# Substitutions in a nanobody against a Chloroflexota nucleotidyltransferase

The target was a nucleotidyltransferase from Chloroflexota, possibly one domain of it: MERVRERLDEALKALATLDKLVGLPKPTDIERDAAIQRFEYTFEMTWKAAQAYITDQGLLEASSPKNVIRASFKAGLFDEETAEKFMRLVNDRNSTVHTYKEEFAIQLYTRLAGHAALLRLWLVEIQMRIE

The binder started as this nanobody, numbered sequentially along the chain: QVQLAESGGGLVQAGGSLRLSCAASGRTDSLLGMGWFRQAPGKERDFVAGISDVTGNTYYADSVKGRFTITRDNYKNTLYLQMDSLKPEDTAVYYCKGYLATPGPSGDFDVWGQGTLVTVSS

Here is the predicted structure of the unmutated complex.
């Protein structure tokens, strides 16, 4: 559907901006904070694209990121192990609301490359289904 | 970086068959999926078939379902499109597309081959 395609395109653009900042060997605090912010936005765009896809397919409506992940797993977009990785990604996303300490931000940054790969996996599977 | 090279195009009569190949080289571990697109003269590039490297799921455009089969040989890093019961409407340049896990140097999440021409005569 056109709405799903539109949201998918937004998510892919957001992901491209995140990918420019993940995996730096010695990121500055500015680069790290920007990467975390791009992760937050990219995650929002990705699960909303997946939500639109689930709705377009007439599947069980899901209104939270974790429920959209569960619906995506049930729809065969990824396996159970990948779904568990997505749940950990969501926990990291929820923790960014309070970027409490530099220690958390440093640790989160080390996981962002993996999180970006997970988000890309989700988007590619949707993309191929709506082609 | 990933490079894609198509082969197997040619001239065939309606009702005939062709098999296209797309050899992937370079950082092929960055591929999440591959697909075939085609562009007839004066038309937009259209999806034909795709395969997910993650799930193994295959996808087909309605116009080719039951006639075309996509397969992937992971050992050879080669994508195939078996085209049976060809019609003049299948005449197009066929392009191989790779879906990248991370963007390439230009920031794009896809990579394309150069294309191979398929002509189906009546």
């Amino acid at each position: 559907m056109e709405r799903v395609r539109e949201r998918l395109d937004e998510a892919l653009k957001a992901l491209a901006t995140l990918d420019k900042l993940v995996g730096l060997p010695k990121p500055t605090d500015i680069e790290r904070d920007a990467a975390i912010q791009r992760f937050e936005y990219t995650f929002e765009m990705t699960w909303k694209a997946a939500q639109a896809y689930i709705t377009d397919q007439g599947l069980l409506e899901a209104s939270s990121p974790k429920n959209v992940i569960r619906a995506s797993f049930k729809a065969g977009l990824f396996d159970e192990e990948t779904a568990e990785k997505f749940m950990r990604l969501v926990n990291d996303r929820n923790s960014t609301v309070h970027t409490y300490k530099e220690e958390f931000a440093i640790q989160l940054y080390t996981r962002l490359a993996g999180h970006a790969a997970l988000l890309r996996l989700w988007l590619v599977e949707i993309q191929m289904r709506i082609e | 970086q990933v490079q894609l090279a198509e082969s197997g195009g040619g001239l065939v009569q309606a009702g005939g068959s062709l098999r296209l190949s797309c050899a992937a080289s370079g950082r092929t571990d960055s591929l999440l999926g591959m697909g075939w697109f085609r562009q007839a003269p004066g038309k937009e590039r259209d999806f034909v078939a795709g395969i997910s490297d993650v799930t193994g799921n295959t996808y087909y455009a309605d116009s080719v379902k039951g006639r075309f089969t996509i397969t992937r040989d992971n050992y050879k890093n080669t994508l195939y499109l078996q085209m049976d019961s060809l019609k003049p409407e299948d005449t197009a340049v066929y392009y191989c597309k790779g879906y990248l896990a991370t963007p390439g140097p230009s920031g794009d999440f896809d990579v394309w081959g150069q294309g191979t021409l398929v002509t189906v005569s009546s």

All structures and outcomes here were predicted by computation and judged at the binding interface, not measured.

## Round 1: Asn57→Tyr + Lys97→Ser + Phe109→Leu

Predicted affinity fell sharply against the starting design, and the variant could not be placed reliably. The binder's Asn57, in CDR2, had hydrogen-bonded to the target's Glu125. In CDR3, Lys97 had formed a salt bridge with target Glu131, and Phe109 had rested on target Leu15, Ala16 and Arg120. Losing a charge pair and an aromatic ring together was plausibly costly.

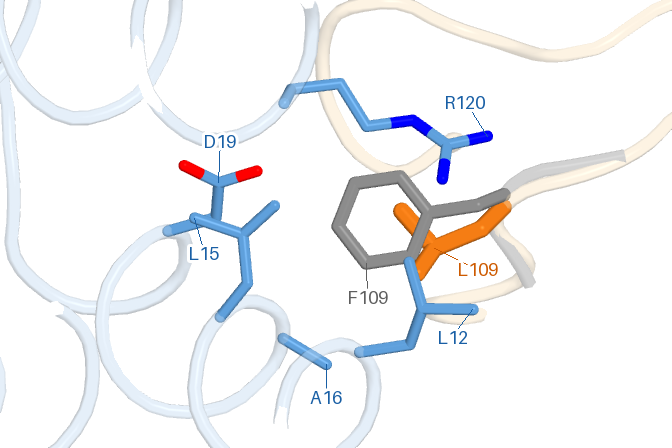
Phe109→Leu overlaid on the earlier pose near target Leu15, Ala16 and Arg120, with the old side chain gray, the new one orange and target residues blue. Throughout, dashed lines are the polar contacts of just the one model drawn; only those that persist from model to model count as bonds in the text.

## Round 2: Leu100→Tyr

This substitution was computed to be strongly unfavorable. The CDR3 position kept its backbone hydrogen bond to the target's Arg120, so the larger ring bought nothing new, while the binder's Thr55 lost its packing against target Glu125. The contacts did not explain so large a drop.

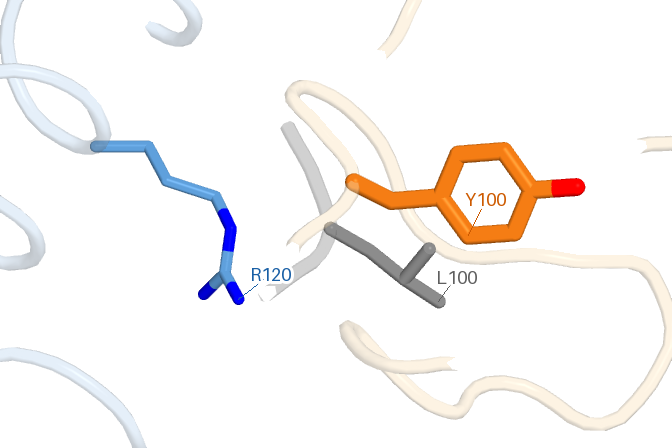
Leu100→Tyr beside target Arg120.

## Round 3: Ser52→Asn + Thr55→Lys + Tyr59→Phe

These CDR2 substitutions came out behind in the prediction. Asn52 kept serine's hydrogen bond to the target's Glu125 and added packing on Met128. But Lys55 gave up threonine's bond to that glutamate, and Phe59, lacking a hydroxyl, still packed but no longer bonded to target Glu125 or Arg129. The binder's Asn57 let go of the glutamate too. A carboxylate can accept hydrogen bonds from several directions, and thinning out its donors probably hurt.

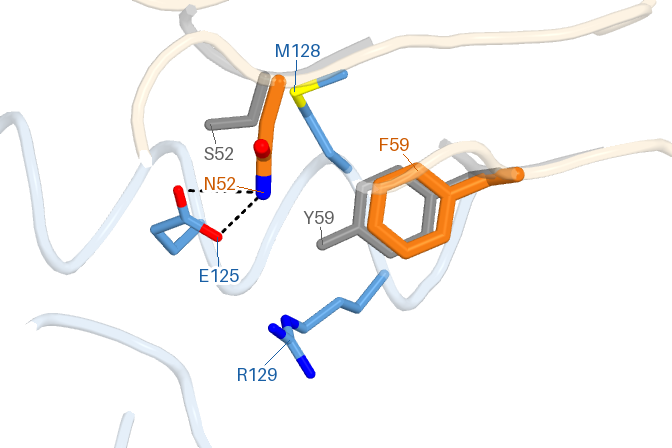
Tyr59→Phe and Ser52→Asn near target Glu125, Met128 and Arg129.

## Round 4: Asp108→Ser

The change was predicted to be tolerated, leaving the design about level, and was not kept. Neither side chain at this CDR3 position made lasting contact with the target.

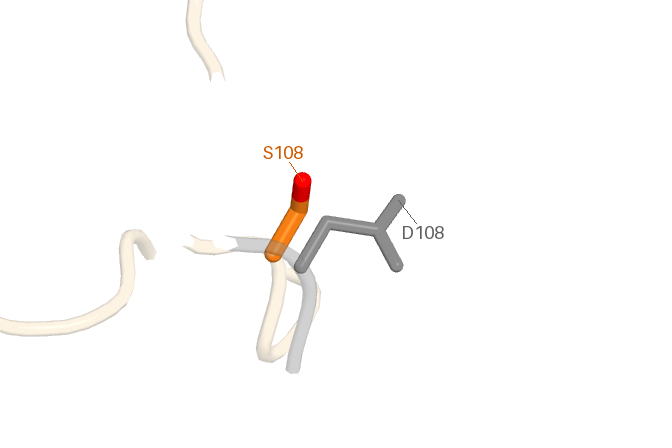
Asp108→Ser, with no target residue close enough to draw.

## Round 5: Ser30→Glu + Gly104→Asn + Asp108→Ser

Predicted affinity rose, and this became the best design so far. Position 30 in CDR1 and positions 104 and 108 in CDR3 had no consistent target contact before or after, so the gain went unexplained. Asp108→Ser alone had been neutral, which suggested that the other substitutions, or the combination, mattered.

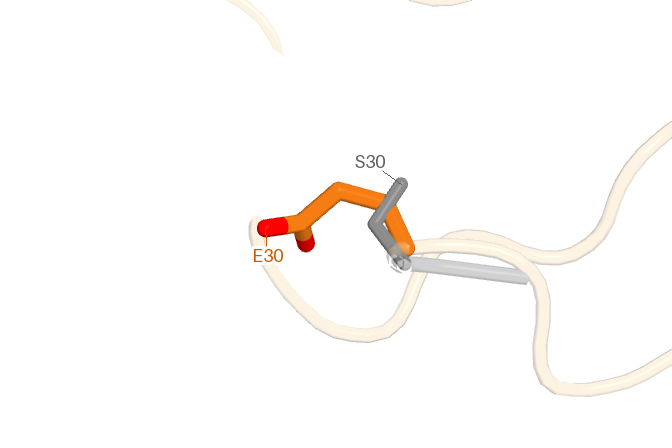
Ser30→Glu, with no target residue close enough to draw.

## Round 6: Thr102→Phe

The calculation disfavored this CDR3 substitution. Threonine had only grazed the target's Asp19, and phenylalanine did no more. A bulky hydrophobic ring probably had little to gain beside a carboxylate.

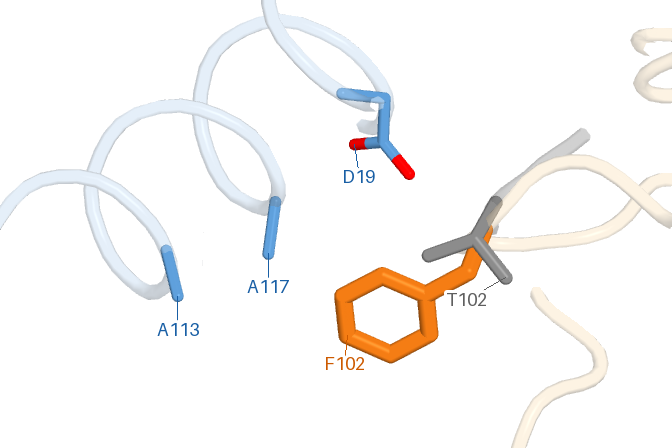
Thr102→Phe near target Asp19, Ala113 and Ala117.

## Round 7: Val54→Leu + Gly107→Met + Asp110→His

This set was predicted to be severely damaging. In CDR2, Leu54 packed against the target's Leu121 as valine had. In CDR3, Met107 only brushed target Ala16 and Lys20, and His110 lost aspartate's faint contact with target Gln127. Such small shifts hardly accounted for the result, though replacing a glycine may have strained the loop.

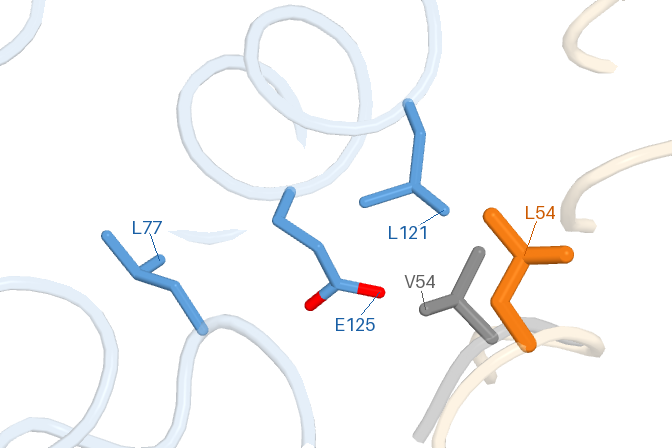
Val54→Leu near target Leu77, Leu121 and Glu125.

## Round 8: Leu32→Gln + Ile51→Phe + Phe109→Lys

The variant came out far behind in the prediction, with no dependable binding position. Leu32 in CDR1 had packed on the target's Arg120 and Val124, Ile51 in CDR2 had skimmed target Met128, and Phe109 had covered target Leu12, Leu15, Ala16 and Arg120. Glutamine and lysine likely suited these largely nonpolar surfaces poorly, especially with lysine bringing positive charge toward an arginine.

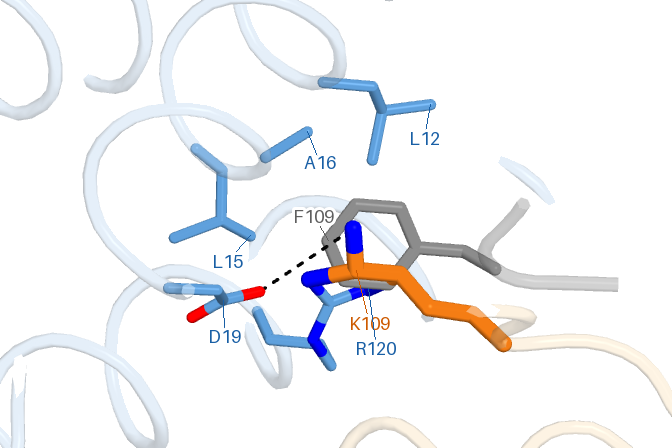
Phe109→Lys near target Leu12, Leu15, Ala16 and Arg120.

## Round 9: Ala101→Pro

Proline was computed to be favorable and joined the best design so far. Alanine had lightly touched the target's Arg120, and proline added an equally light touch on Asp19. With so little new contact, the benefit may have come from restricting the CDR3 backbone.

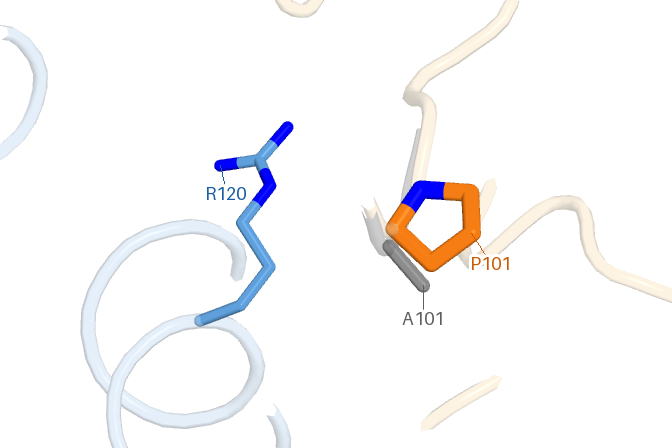
Ala101→Pro beside target Arg120.

## Round 10: Thr102→Phe

On the Pro101 background, this substitution made predicted affinity fall steeply. Phenylalanine again made only glancing contact with the target's Asp19. The binder's Phe109 regained a backbone hydrogen bond to target Arg120, but Leu32 lost its packing on target Leu121. The ring had now been disfavored in both backgrounds.

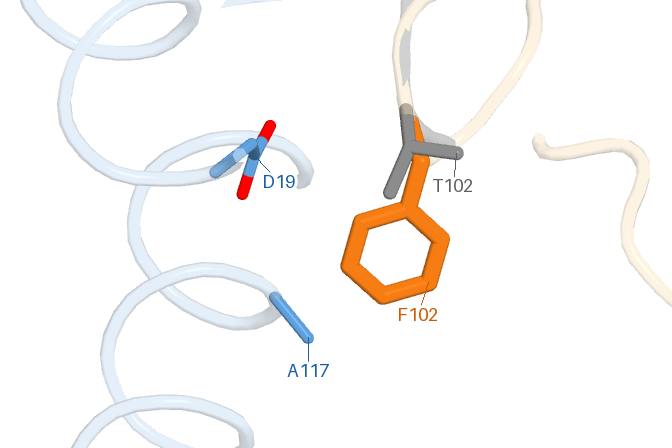
Thr102→Phe near target Asp19 and Ala117.

## Round 11: Leu32→Val + Asn57→Lys + Asp110→Gln

The calculation strongly disfavored this combination and gave no reliable arrangement of the complex. The binder's Leu32 had lain against target Arg120, Leu121 and Val124, which a shorter valine might not reach. Asn57 and Asp110 had made only marginal contacts, though lysine at 57 could have been repelled by the target's nearby Arg129.

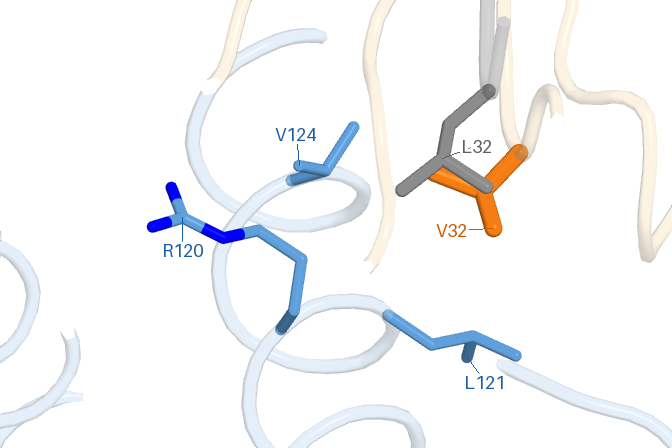
Leu32→Val near target Arg120, Leu121 and Val124.

## Round 12: Leu100→Thr + Pro101→Thr + Phe109→Trp

These CDR3 substitutions were computed to be highly unfavorable. Trp109 kept phenylalanine's packing and added a hydrogen bond to the backbone of the target's Leu12, while Thr100 retained the backbone bond to target Arg120. Thr101 lost proline's touch on target Asp19, and the binder's Leu32 slipped off target Leu121. Adjacent branched threonines may have reshaped the loop, but no substitution could be singled out.

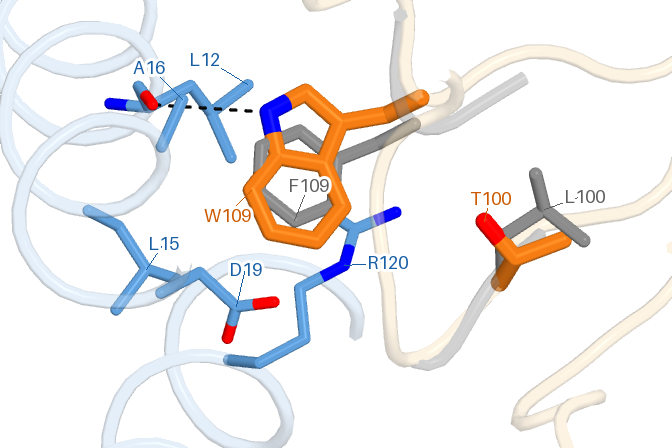
Phe109→Trp and Leu100→Thr near target Leu12, Leu15, Ala16 and Arg120.

## Round 13: Ser52→Arg + Asn57→Tyr + Tyr59→Thr

Predicted affinity fell a long way, and the binder's placement became uncertain. Its Ser52 and Tyr59 had hydrogen-bonded to the target's Glu125, with the tyrosine also engaging target Met128 and Arg129, while Asn57 had sat loosely nearby. Arginine can pair with glutamate but may have been too long here, and threonine lacked tyrosine's reach.

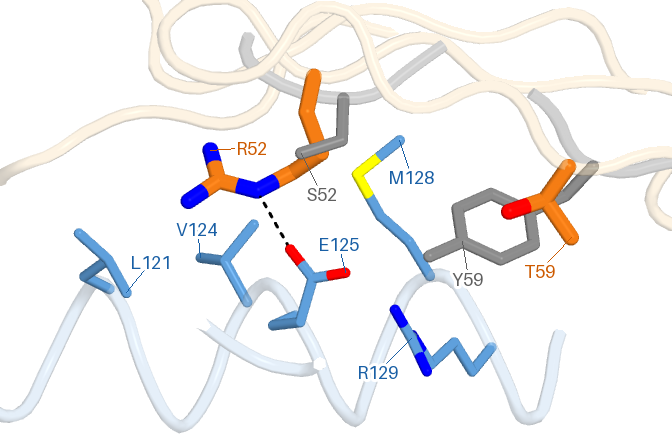
Ser52→Arg and Tyr59→Thr near target Glu125, Met128 and Arg129.

## Round 14: Gly50→Ser + Pro101→Ala + Pro103→Ala

This set was predicted to be advantageous and became the best design so far. In CDR3, Pro103 had packed on the target's Ala16 and Asp19. Alanine stayed against Ala16 and formed a backbone hydrogen bond to Asp19, plausibly through the amide hydrogen that proline lacks. Ser50 in CDR2 and the restored Ala101 touched the target only lightly.

Elsewhere, the binder's Asn57 regained its bond to target Glu125, Ser52 packed on target Met128 and Tyr99 on target Glu131. The binder's Leu32 and framework Phe37 lost packing on target Arg120 and Glu131, respectively. The credit belonged to the set as a whole.

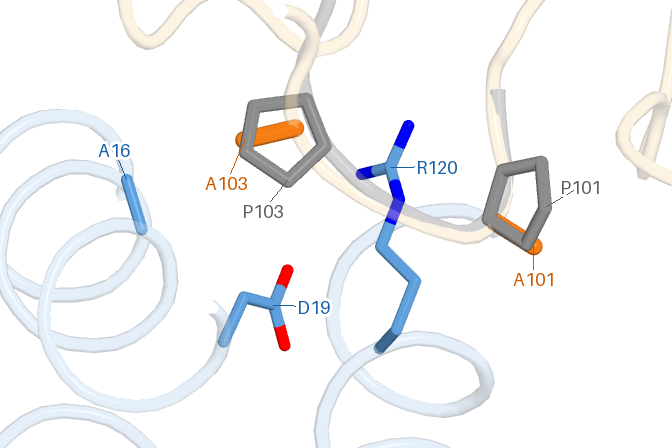
Pro103→Ala and Pro101→Ala near target Ala16, Asp19 and Arg120.

## Round 15: Leu32→Ala + Ser52→Glu + Tyr99→His

The prediction put this variant far behind and left its position on the target unresolved. Alanine removed most of the side chain that had covered target Leu121 and Val124. Glutamate replaced a donor to target Glu125 with a like charge, probably causing repulsion. Histidine shortened the CDR3 residue that had spanned target Val124, Gln127 and Met128 and hydrogen-bonded to Glu131.

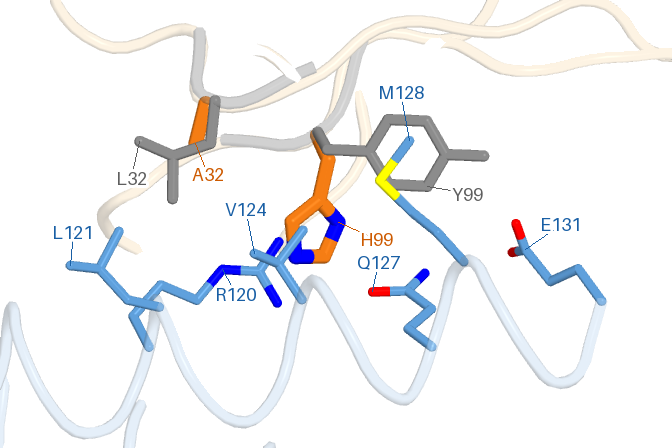
Tyr99→His and Leu32→Ala overlaid on the earlier pose near target Leu121, Val124, Met128 and Glu131.

## Round 16: Thr55→Leu + Tyr99→Ile + Asp110→Tyr

These substitutions were predicted to be very damaging. Leu55 traded a hydrogen bond to the target's Glu125 for packing on Leu121. Ile99 kept much of tyrosine's packing but lost target Glu131, and Tyr110 lost the hydrogen bond that aspartate by now made to target Gln127. The binder shifted and picked up other contacts, which apparently did not repay the lost polar ones.

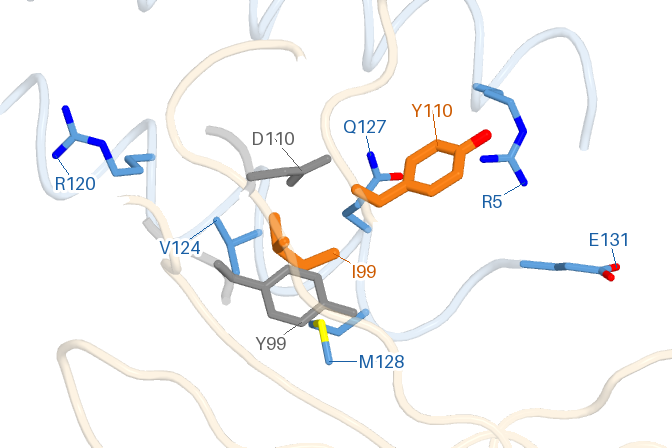
Tyr99→Ile and Asp110→Tyr near target Val124, Gln127, Met128 and Glu131.

## Round 17: Ser50→Gly + Leu100→Asp + Asp110→Ser

The calculation heavily disfavored this variant. Gly50 still grazed the target's Met128, and Asp100 kept the backbone bond to target Arg120 without forming a salt bridge. Ser110 lost the bond to target Gln127, while the binder's Asn57 and Tyr59 lost theirs to target Glu125 and Arg129, respectively. These losses seemingly outweighed the contacts recovered at binder positions 32, 37 and 109.

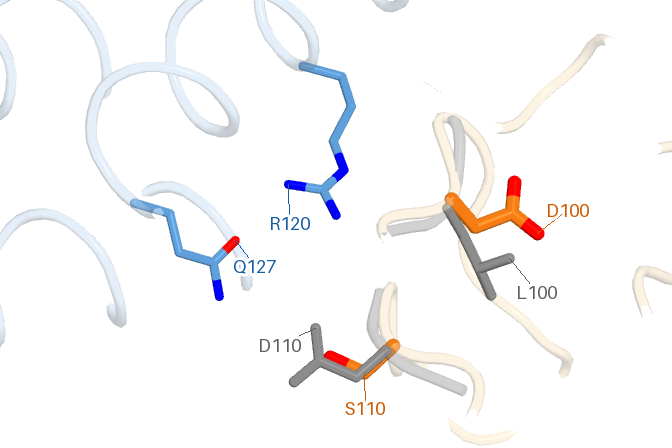
Leu100→Asp and Asp110→Ser near target Arg120 and Gln127.

## Round 18: Ser50→Met + Ser52→Tyr + Thr55→Ser

Predicted affinity fell markedly, and no trustworthy complex emerged. The binder's Ser50 and Ser52 had sat by target Met128, with Ser52 and Thr55 hydrogen-bonding to target Glu125. Methionine and tyrosine probably crowded this space, although the milder change at 55 was not tested separately.

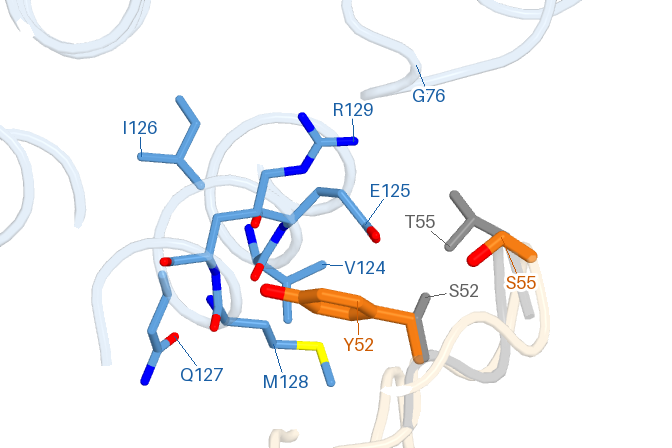
Ser52→Tyr and Thr55→Ser overlaid on the earlier pose near target Val124, Glu125, Met128 and Arg129.

## The resulting design and the target's preferences

The overall best came from round 14 and carried Ser30→Glu + Gly50→Ser + Pro103→Ala + Gly104→Asn + Asp108→Ser. It came out far ahead of the start in the prediction, with a confidently modelled interface.

Its sequence was: QVQLAESGGGLVQAGGSLRLSCAASGRTDELLGMGWFRQAPGKERDFVASISDVTGNTYYADSVKGRFTITRDNYKNTLYLQMDSLKPEDTAVYYCKGYLATANPSGSFDVWGQGTLVTVSS

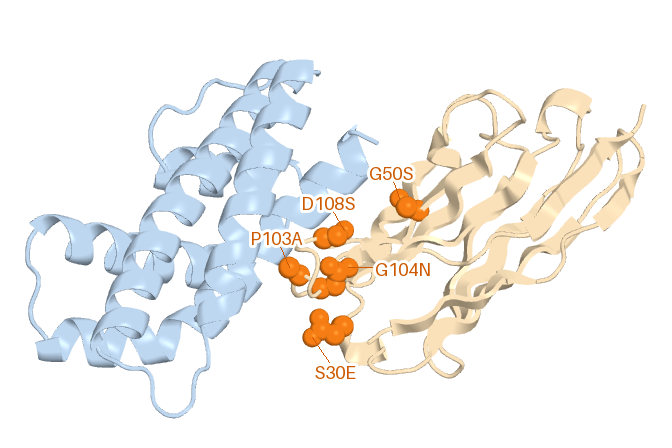
The final complex, with the target pale blue, the binder pale orange and side chains that differ from the start as orange spheres.

The predictions favored neutral hydrogen-bond donors around the target's Glu125, supplied by the binder's compact Ser52, Thr55 and Asn57 and its longer Tyr59, which also held target Arg129. They favored the binder's Lys97, Tyr99 and framework Phe47 against target Glu131, and Asp110 as a partner for target Gln127.

The preferred nonpolar cover came from the binder's Leu32 and Val54 over target Leu121, Leu32 and Tyr99 over target Val124, and Phe109 over target Leu12, Leu15, Ala16 and Arg120. Backbone bonds from the binder's Leu100 to target Arg120 and from Ala103 to target Asp19 helped secure CDR3 in the model.

The clearest things to avoid, each tested alone, were tyrosine at binder position 100 and phenylalanine at 102. With less certainty, because the substitutions came in groups, the predictions also disfavored bulky or charged residues at 52, stripping donors from the target's Glu125, and smaller or more polar side chains at binder positions 32, 99 and 109.